Scientist: The target is a protein adenylyltransferase from Methanobacteriales, possibly just one domain of it.

Target sequence: MLSELFKTQERLNILHEVFLRDEIRVTEISKDTNTSKGLVSRFLKEMEKEGLLERKGLKYYNKNTPLVKAIKVMLNLNILKWEEISPSWAQSAALYGSWASGTNTDESDIDIWIKTDKAPSTHELNQLYSKLSSRTSSDVHILILTPEKLDDIKLNDPPFYNSLMKTSLVIEGEPV

Starting binder: MSELVSVFRRAARIYRRLMKRRIRRYARLGGPEGRRILRELLSMFRAFERLMEEVEKVLEEEEE

Computed backbone of the complex, before any changes:
């Protein structure tokens, strides 16, 4: 039963580690969750049976099903917890790229745009990067969208502008 | 245990709110590309909601 995968803290810890990885091994998950190899092995087999993972030998890989993408997006939002770190100078903010689509792996960058009237100071931006780095080991890319920057993108790179409109997951404020 | 349930419910509530807004935006956008993206978002949302309905039943049983 798919819902059984979310029943205990140990299972949620395993799910979290599994969905952040490209390649999944029982021994690594066991170590990183401080959970027995036997329990982890049975849980990963259950995840495969429920259609979340594909096994190739001793390794598992996430399947790119609608459900897996949805779970990844939920976990990504929970890792970010934007409301706790949102800077006062941000009018709107969104995820884009793989973190917004639920196709991310442990090698994916976190793509964020922030809409603001005036570009933040270097100090303000560094404070935000510091808070983000405490929540994830992934590289963070922040695109600052001032009115001038938005006008420039709309005029000189319409495909990119359209991509932001179409792929963004708005986490604060309004869309582009 | 109750902390775990609280964290899970909060994460799911945020996802639901933000994804509903995203879906509504694409529903208004239109066009072949917009419809393709909307179909994917709806498929993800429906799968998520079916899961959450079952997970809530399990979580309610464990709270006792």
């Amino acid at each position: 039963m798919l819902s059984e995968l979310f029943k205990t803290q140990e299972r949620l810890n395993i799910l979290h580690e599994v969905f952040l990885r490209d390649e999944i091994r029982v021994t690594e998950i066991s170590k990183d969750t401080n959970t027995s190899k036997g329990l982890v092995s049975r849980f990963l087999k259950e995840m495969e049976k429920e259609g979340l993972l594909e096994r190739k030998g001793l390794k598992y890989y996430n399947k790119n099903t609608p459900l897996v993408k949805a779970i990844k997006v939920m976990l990504n939002l929970n890792i970010l917890k934007w409301e706790e770190i949102s800077p006062s100078w941000a009018q709107s903010a969104a995820l884009y790229g793989s973190w917004a689509s639920g196709t991310n792996t442990d090698e994916s960058d976190i793509d964020i745009w922030i809409k603001t009237d005036k570009a933040p100071s270097t100090h303000e931006l560094n404070q935000l990067y510091s808070k983000l780095s405490s929540r994830t080991s992934s590289d963070v890319h922040i695109l600052i969208l001032t009115p001038e920057k938005l006008d420039d993108i709309k005029l000189n790179d319409p495909p990119f502008y359209n991509s932001l409109m179409k792929t963004s997951l708005v986490i604060e404020g309004e869309p582009v | 245990m109750s902390e775990l349930v609280s964290v899970f419910r909060r994460a799911a509530r945020i996802y639901r709110r933000l994804m509903k807004r995203r879906i509504r935006r694409y529903a208004r956008l239109g066009g072949p590309e917009g419809r393709r993206i909307l179909r994917e978002l709806l498929s993800m949302f429906r799968a998520f909601e079916r899961l959450m309905e079952e997970v809530e039943k399990v979580l309610e049983e464990e709270e006792e």

Colleague: All the structures and binding changes here come from a model's predictions, not from measurement.

Scientist: The first variant combines A11S, M44A and V58I. Binder Ala11 touches target Met74 and Asn78, Met44 lies against target Pro66, Lys69 and Ala70, and Val58 meets target Lys7. Does this improve binding?

Colleague: No, predicted binding is far worse, with no reliable placement on the target. Shortening Met44 may leave a gap, but the substitutions come together, so none can be singled out. The starting design remains our template, the best so far.

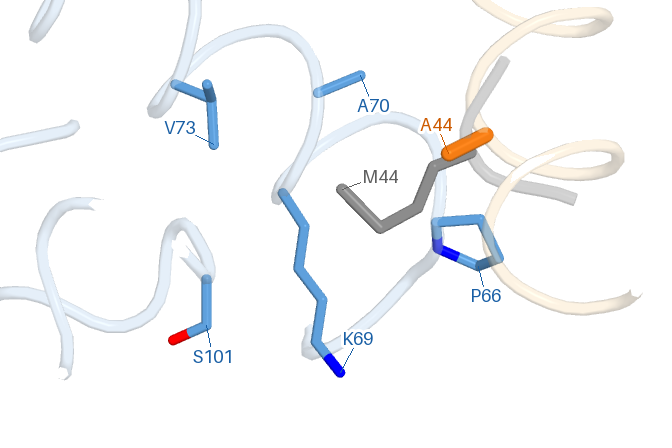
M44A near target Pro66, Lys69 and Ala70, with the old side chain gray, the new one orange and target residues blue. Here and below, any dashes link polar atoms that lie close in one sampled model; the description keeps to bonds found in a majority of the models.

Scientist: Binder Arg22 hydrogen-bonds to the backbone of target Ala100, Thr167 and Ser168, and touches Leu169. Is the binder worse after R22I?

Colleague: Yes, it is predicted to be far worse, and its position becomes uncertain. Isoleucine has neither arginine's reach nor its hydrogen-bond donors, so an anchor is probably lost.

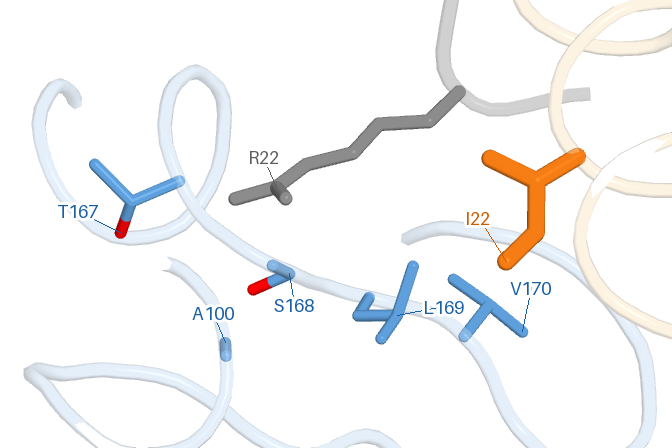
R22I beside target Ala100, Thr167, Ser168 and Leu169.

Scientist: Binder Val7 only grazes target Asn78. Does V7A hurt?

Colleague: No, predicted binding is essentially unchanged. Alanine grazes Asn78 too, suggesting that valine's extra bulk adds little here. The template keeps valine.

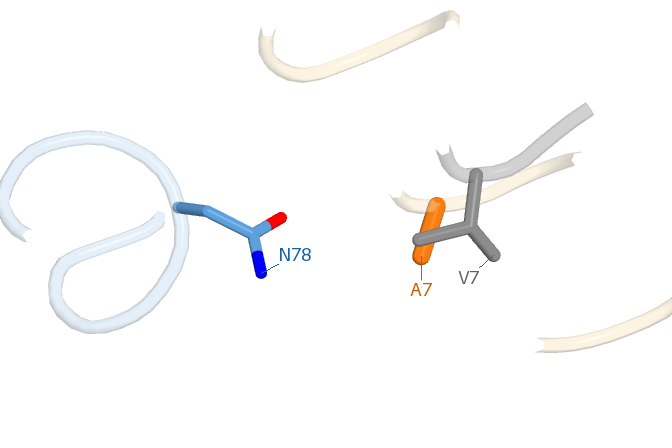
V7A next to target Asn78.

Scientist: What's the verdict on Y26W, M44K and E54S? Binder Tyr26 touches target Lys166 and hydrogen-bonds to its backbone, Met44 covers the target's Pro66 patch, and Glu54 brushes target Met1 and Ser3.

Colleague: Unfavourable, with far weaker predicted binding and no dependable pose. A lysine near target Lys69 could be repelled, though the other substitutions may matter as much.

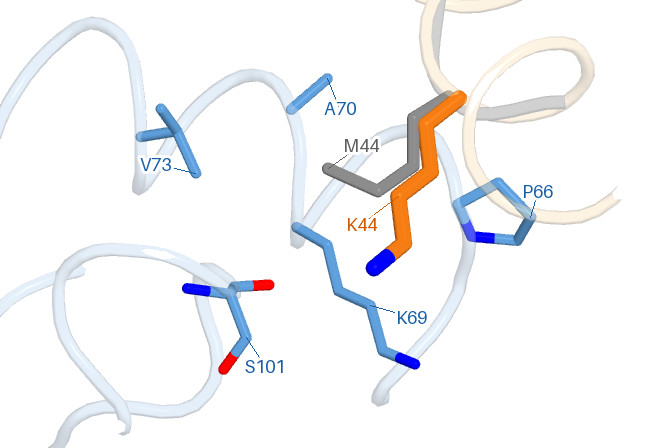
M44K, with the variant laid onto the template's pose, near target Pro66, Lys69 and Ala70.

Scientist: Binder Phe8 rests against target Phe6. Would you call F8Q better, worse or a tie?

Colleague: Worse, in the prediction. Glutamine makes a hydrogen bond to the Phe6 backbone, but that apparently doesn't repay the lost contact between aromatic rings.

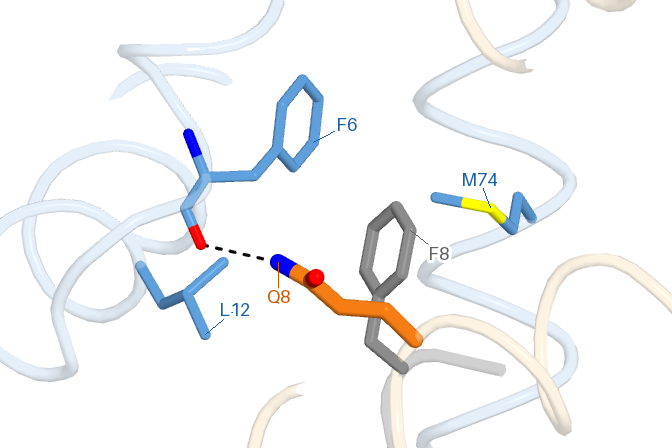
F8Q near target Phe6, Leu12 and Met74.

Scientist: Binder Tyr15 sits against target Ala70, Val73, Met74 and Leu77. Does Y15E make the binder stick better?

Colleague: No, modelled binding is far worse, and no convincing complex forms. That stretch of target helix is hydrophobic, so replacing a ring with a carboxylate probably sacrifices packing and buries a charge.

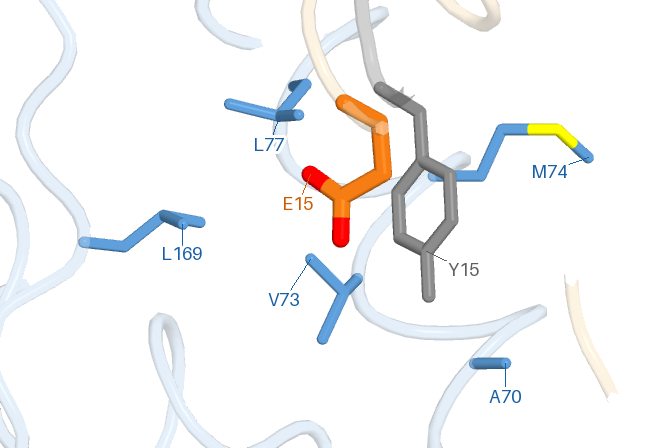
Y15E facing target Ala70, Val73, Met74 and Leu77.

Scientist: Binder Leu18 contacts target Leu77 and Ile171. Is L18I worse than the template?

Colleague: Yes, far worse by prediction. Isoleucine leaves Leu77 and lies along the target strand at Leu169, Val170 and Ile171. Binder Val58 picks up target Ser3, but Arg22 loses its hold on target Ala100, Ser168 and Leu169. Shape seems to matter here: branching closer to the backbone may shift the helix and disturb that arginine.

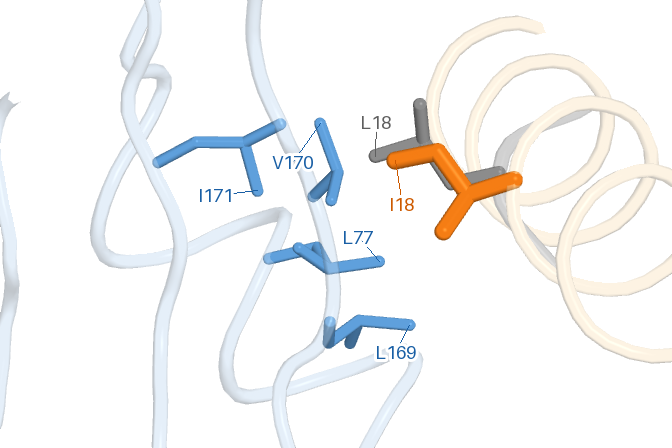
L18I among target Leu77, Leu169, Val170 and Ile171.

Scientist: Binder Ser43 touches target Pro66. Does S43I hurt?

Colleague: Yes, it is expected to weaken binding. Isoleucine still touches Pro66 and finds no new partner, so the contacts don't explain the loss.

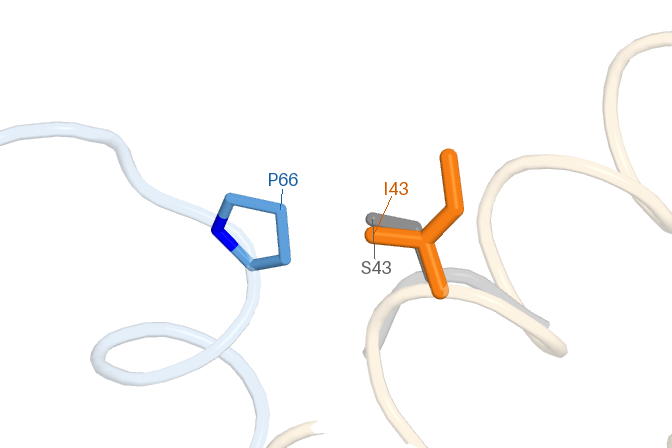
S43I beside target Pro66.

Scientist: What's the verdict on Y15F, at the binder tyrosine facing target Ala70, Val73, Met74 and Leu77?

Colleague: Favourable: predicted binding improves, and this becomes the template. Phenylalanine keeps the same partners, although binder Val55 loses touch with target Ser3. The ring probably does the useful work, while the hydroxyl may be costly to bury in a hydrophobic patch.

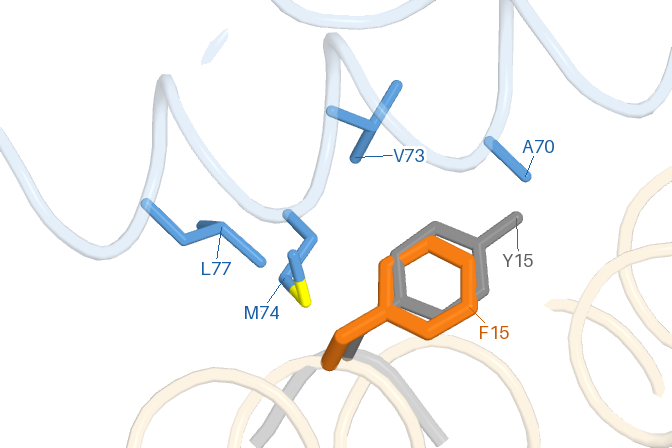
Y15F against target Ala70, Val73, Met74 and Leu77.

Scientist: Next come F8M, A11N and F15L together. Binder Phe8 now touches target Phe6 and Met74, Ala11 meets target Met74 and Asn78, and Phe15 covers the patch we just discussed. Better, worse or a tie?

Colleague: Far worse, as modelled, with no trustworthy pose. All these positions surround target Met74, so removing the rings while enlarging Ala11 may spoil a shared fit. Their separate effects are unknown.

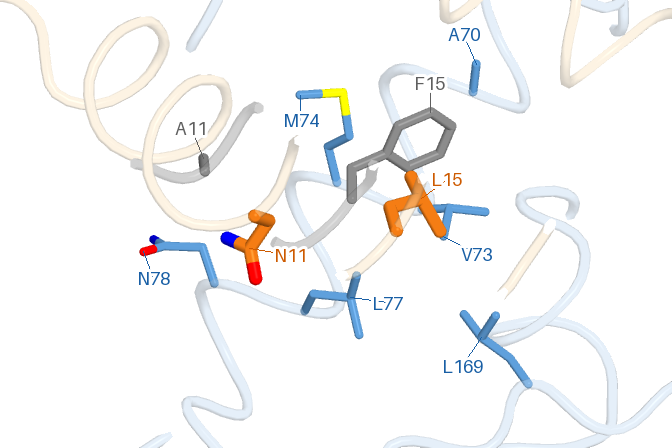
F15L and A11N near target Val73, Met74, Leu77 and Asn78.

Scientist: Binder Arg22 still bonds to the backbone of target Ala100, Thr167 and Ser168. Does R22W improve binding?

Colleague: No, computed binding is far worse. Tryptophan touches target Ser168 and Leu169 and keeps the Ser168 hydrogen bond, but those to Ala100 and Thr167 go. Binder Val55 and Glu62 gain contacts with target Ser3 and Lys7, respectively, without making up for it. As with isoleucine, the likely problem is losing arginine's ability to bridge separate backbone groups.

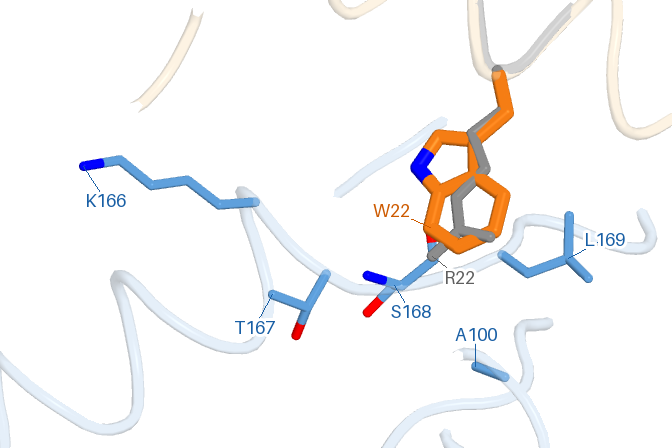
R22W near target Ala100, Thr167, Ser168 and Leu169.

Scientist: Is the binder worse after F15A, at the ring lying on target Ala70, Val73, Met74 and Leu77?

Colleague: Yes, the prediction is far worse, and the binder has no settled placement. Alanine is nonpolar but presumably much too small to cover that patch.

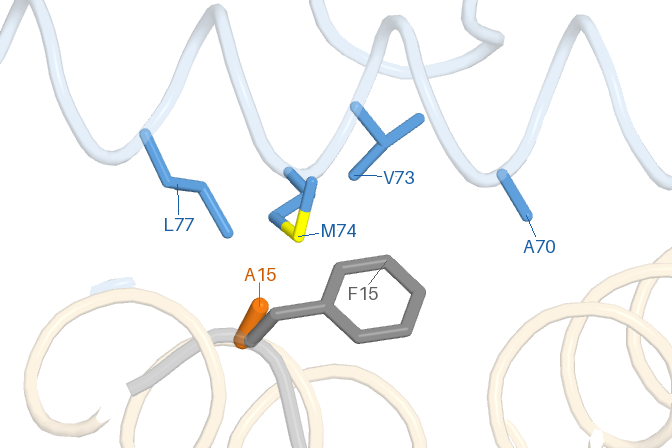
F15A opposite target Ala70, Val73, Met74 and Leu77.

Scientist: Does combining R22W, M44Q and F48M hurt? Binder Arg22 makes its backbone bonds, Met44 touches target Pro66, Lys69 and Ala70, and Phe48 touches target Ala70 and Met74.

Colleague: Yes, predicted binding drops sharply, leaving the pose unresolved. R22W is already very damaging alone, so this says little about the other substitutions.

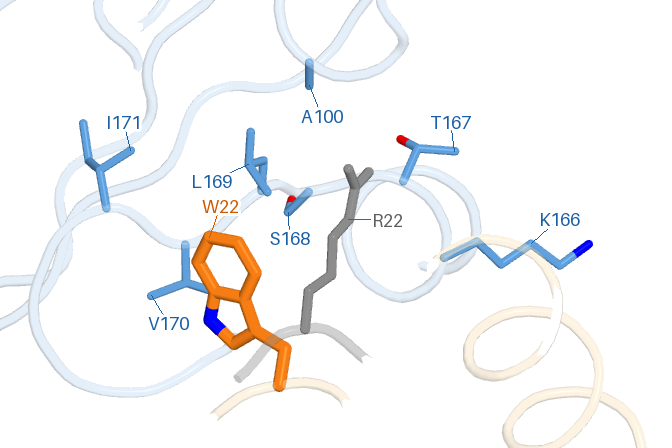
R22W in the combined variant, near target Ala100, Thr167, Ser168 and Leu169.

Scientist: What's the verdict on L4G, V5F and E62L? Binder Leu4 touches target Gln9 and Leu12, while Val5 and Glu62 have no consistent partner in this template.

Colleague: Favourable: modelled binding improves, and all three enter the template. Binder Phe5 lies against target Ser3, Phe6 and Lys7. The backbones also pair up, with hydrogen bonds from binder Gly4 to target Lys7 and from Phe5 to target Phe6. Leu62 stays out of steady contact.

Elsewhere, binder Ser2 and Glu54 bond to the backbone of target Lys7 and Leu2, respectively, and Val7 reaches target Leu12. Binder Val55 leaves target Phe6, and Val58 leaves target Lys7. Glycine may let the backbones approach while phenylalanine adds buried surface, but no variant separates these effects.

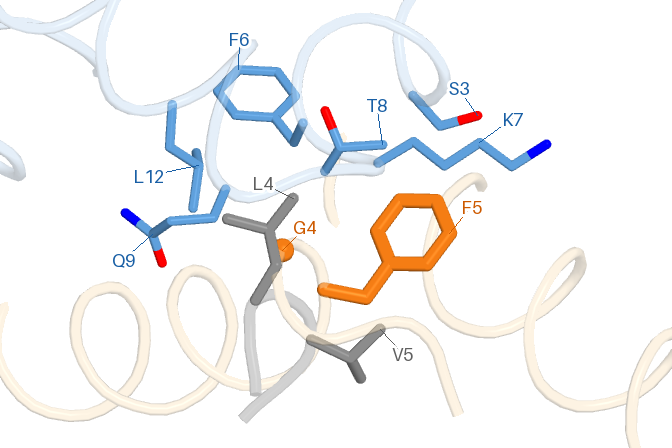
L4G and V5F, with the old binder laid onto the new pose, near target Ser3, Phe6, Lys7, Gln9 and Leu12.

Scientist: Take L18H, at the binder leucine touching target Leu77 and Ile171. Better, worse or a tie?

Colleague: Worse, according to the model. Histidine turns to target Leu169 and hydrogen-bonds to the Ser168 backbone. Binder Val7 gains target Asn78, and Arg10 forms a salt bridge with target Glu83. However, binder Ala11, Phe15 and Arg21 lose target Asn78, Leu77 and Gly173, respectively. Like isoleucine, histidine abandons Leu77, which suggests that leucine's shape helps seat the whole helix.

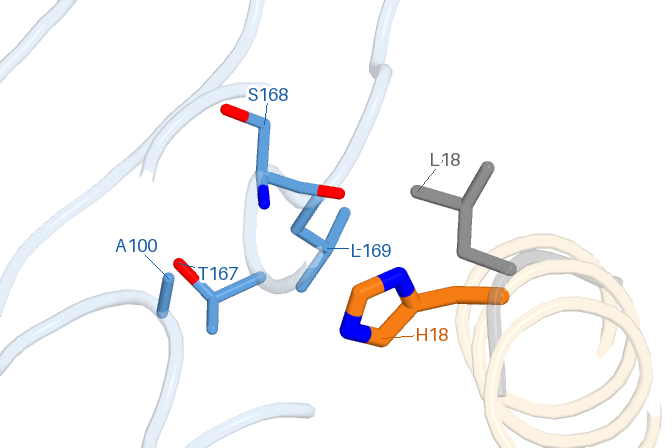
L18H, with the old binder laid onto the new pose, near target Ser168 and Leu169.

Scientist: Binder Tyr26 touches target Lys166 and now hydrogen-bonds to the backbone of Lys166 and Thr167. Does Y26V make the binder stick better?

Colleague: Yes, predicted binding improves, making this the template. Valine only skims Lys166, but binder Arg25 gains a hydrogen bond to the backbone of target Met165, and Leu29 settles against target Met165 and Lys166. The smaller side chain probably lets its neighbours move in, outweighing the lost tyrosine bonds.

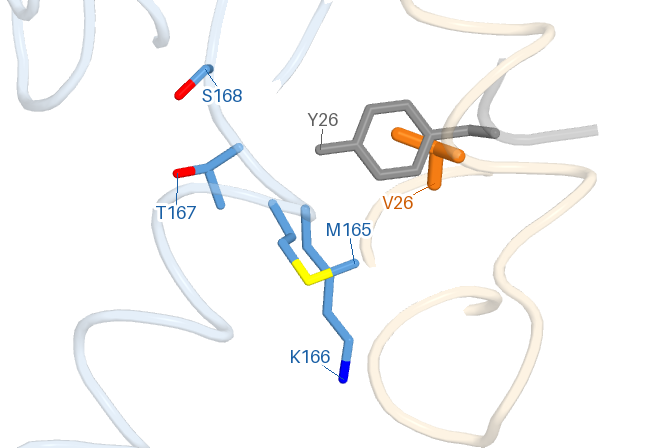
Y26V near target Met165, Lys166 and Thr167.

Scientist: Which design is best overall?

Colleague: The one carrying L4G, V5F, Y15F, Y26V and E62L. It is predicted to bind far better than the start, with a confidently modelled interface.

Final binder: MSEGFSVFRRAARIFRRLMKRRIRRVARLGGPEGRRILRELLSMFRAFERLMEEVEKVLEELEE

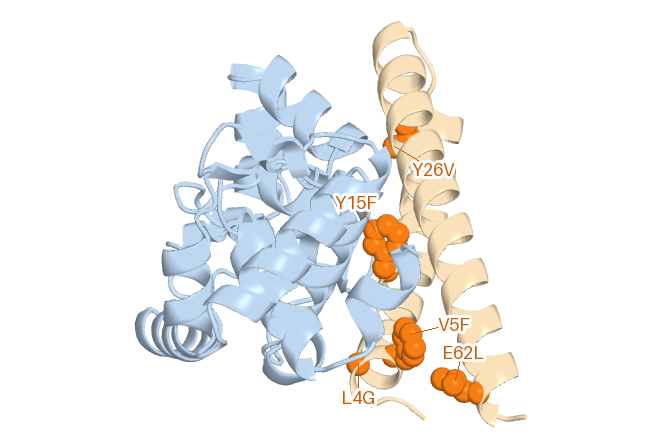
The whole final complex, with the target pale blue, the binder pale orange and side chains that differ from the start as orange spheres.

Scientist: So what does this target want from a binder?

Colleague: The predictions favour a closely fitted hydrophobic centre. That means Phe15 against the target helix from Ala70 to Leu77, Leu18 between target Leu77 and Ile171, and Phe8 beside target Phe6 and Met74. Next to it, they favour Arg22 bridging the backbone of target Ala100, Thr167 and Ser168, and valine over tyrosine at binder position 26. Gly4 and Phe5 suit the target's N-terminal stretch, though they are only tested together with Leu62.

Binder Met44, Phe48 and Leu51 supply hydrophobic contacts from the second helix, and Glu33 and Glu40 pair with target Lys166 and Lys69, but none is tested alone.

The predictions argue against a small or charged residue at binder position 15, isoleucine or histidine at 18, isoleucine or tryptophan at 22, glutamine at 8 and isoleucine at 43. A new hydrogen bond doesn't appear to help when it comes at the cost of well-fitted packing.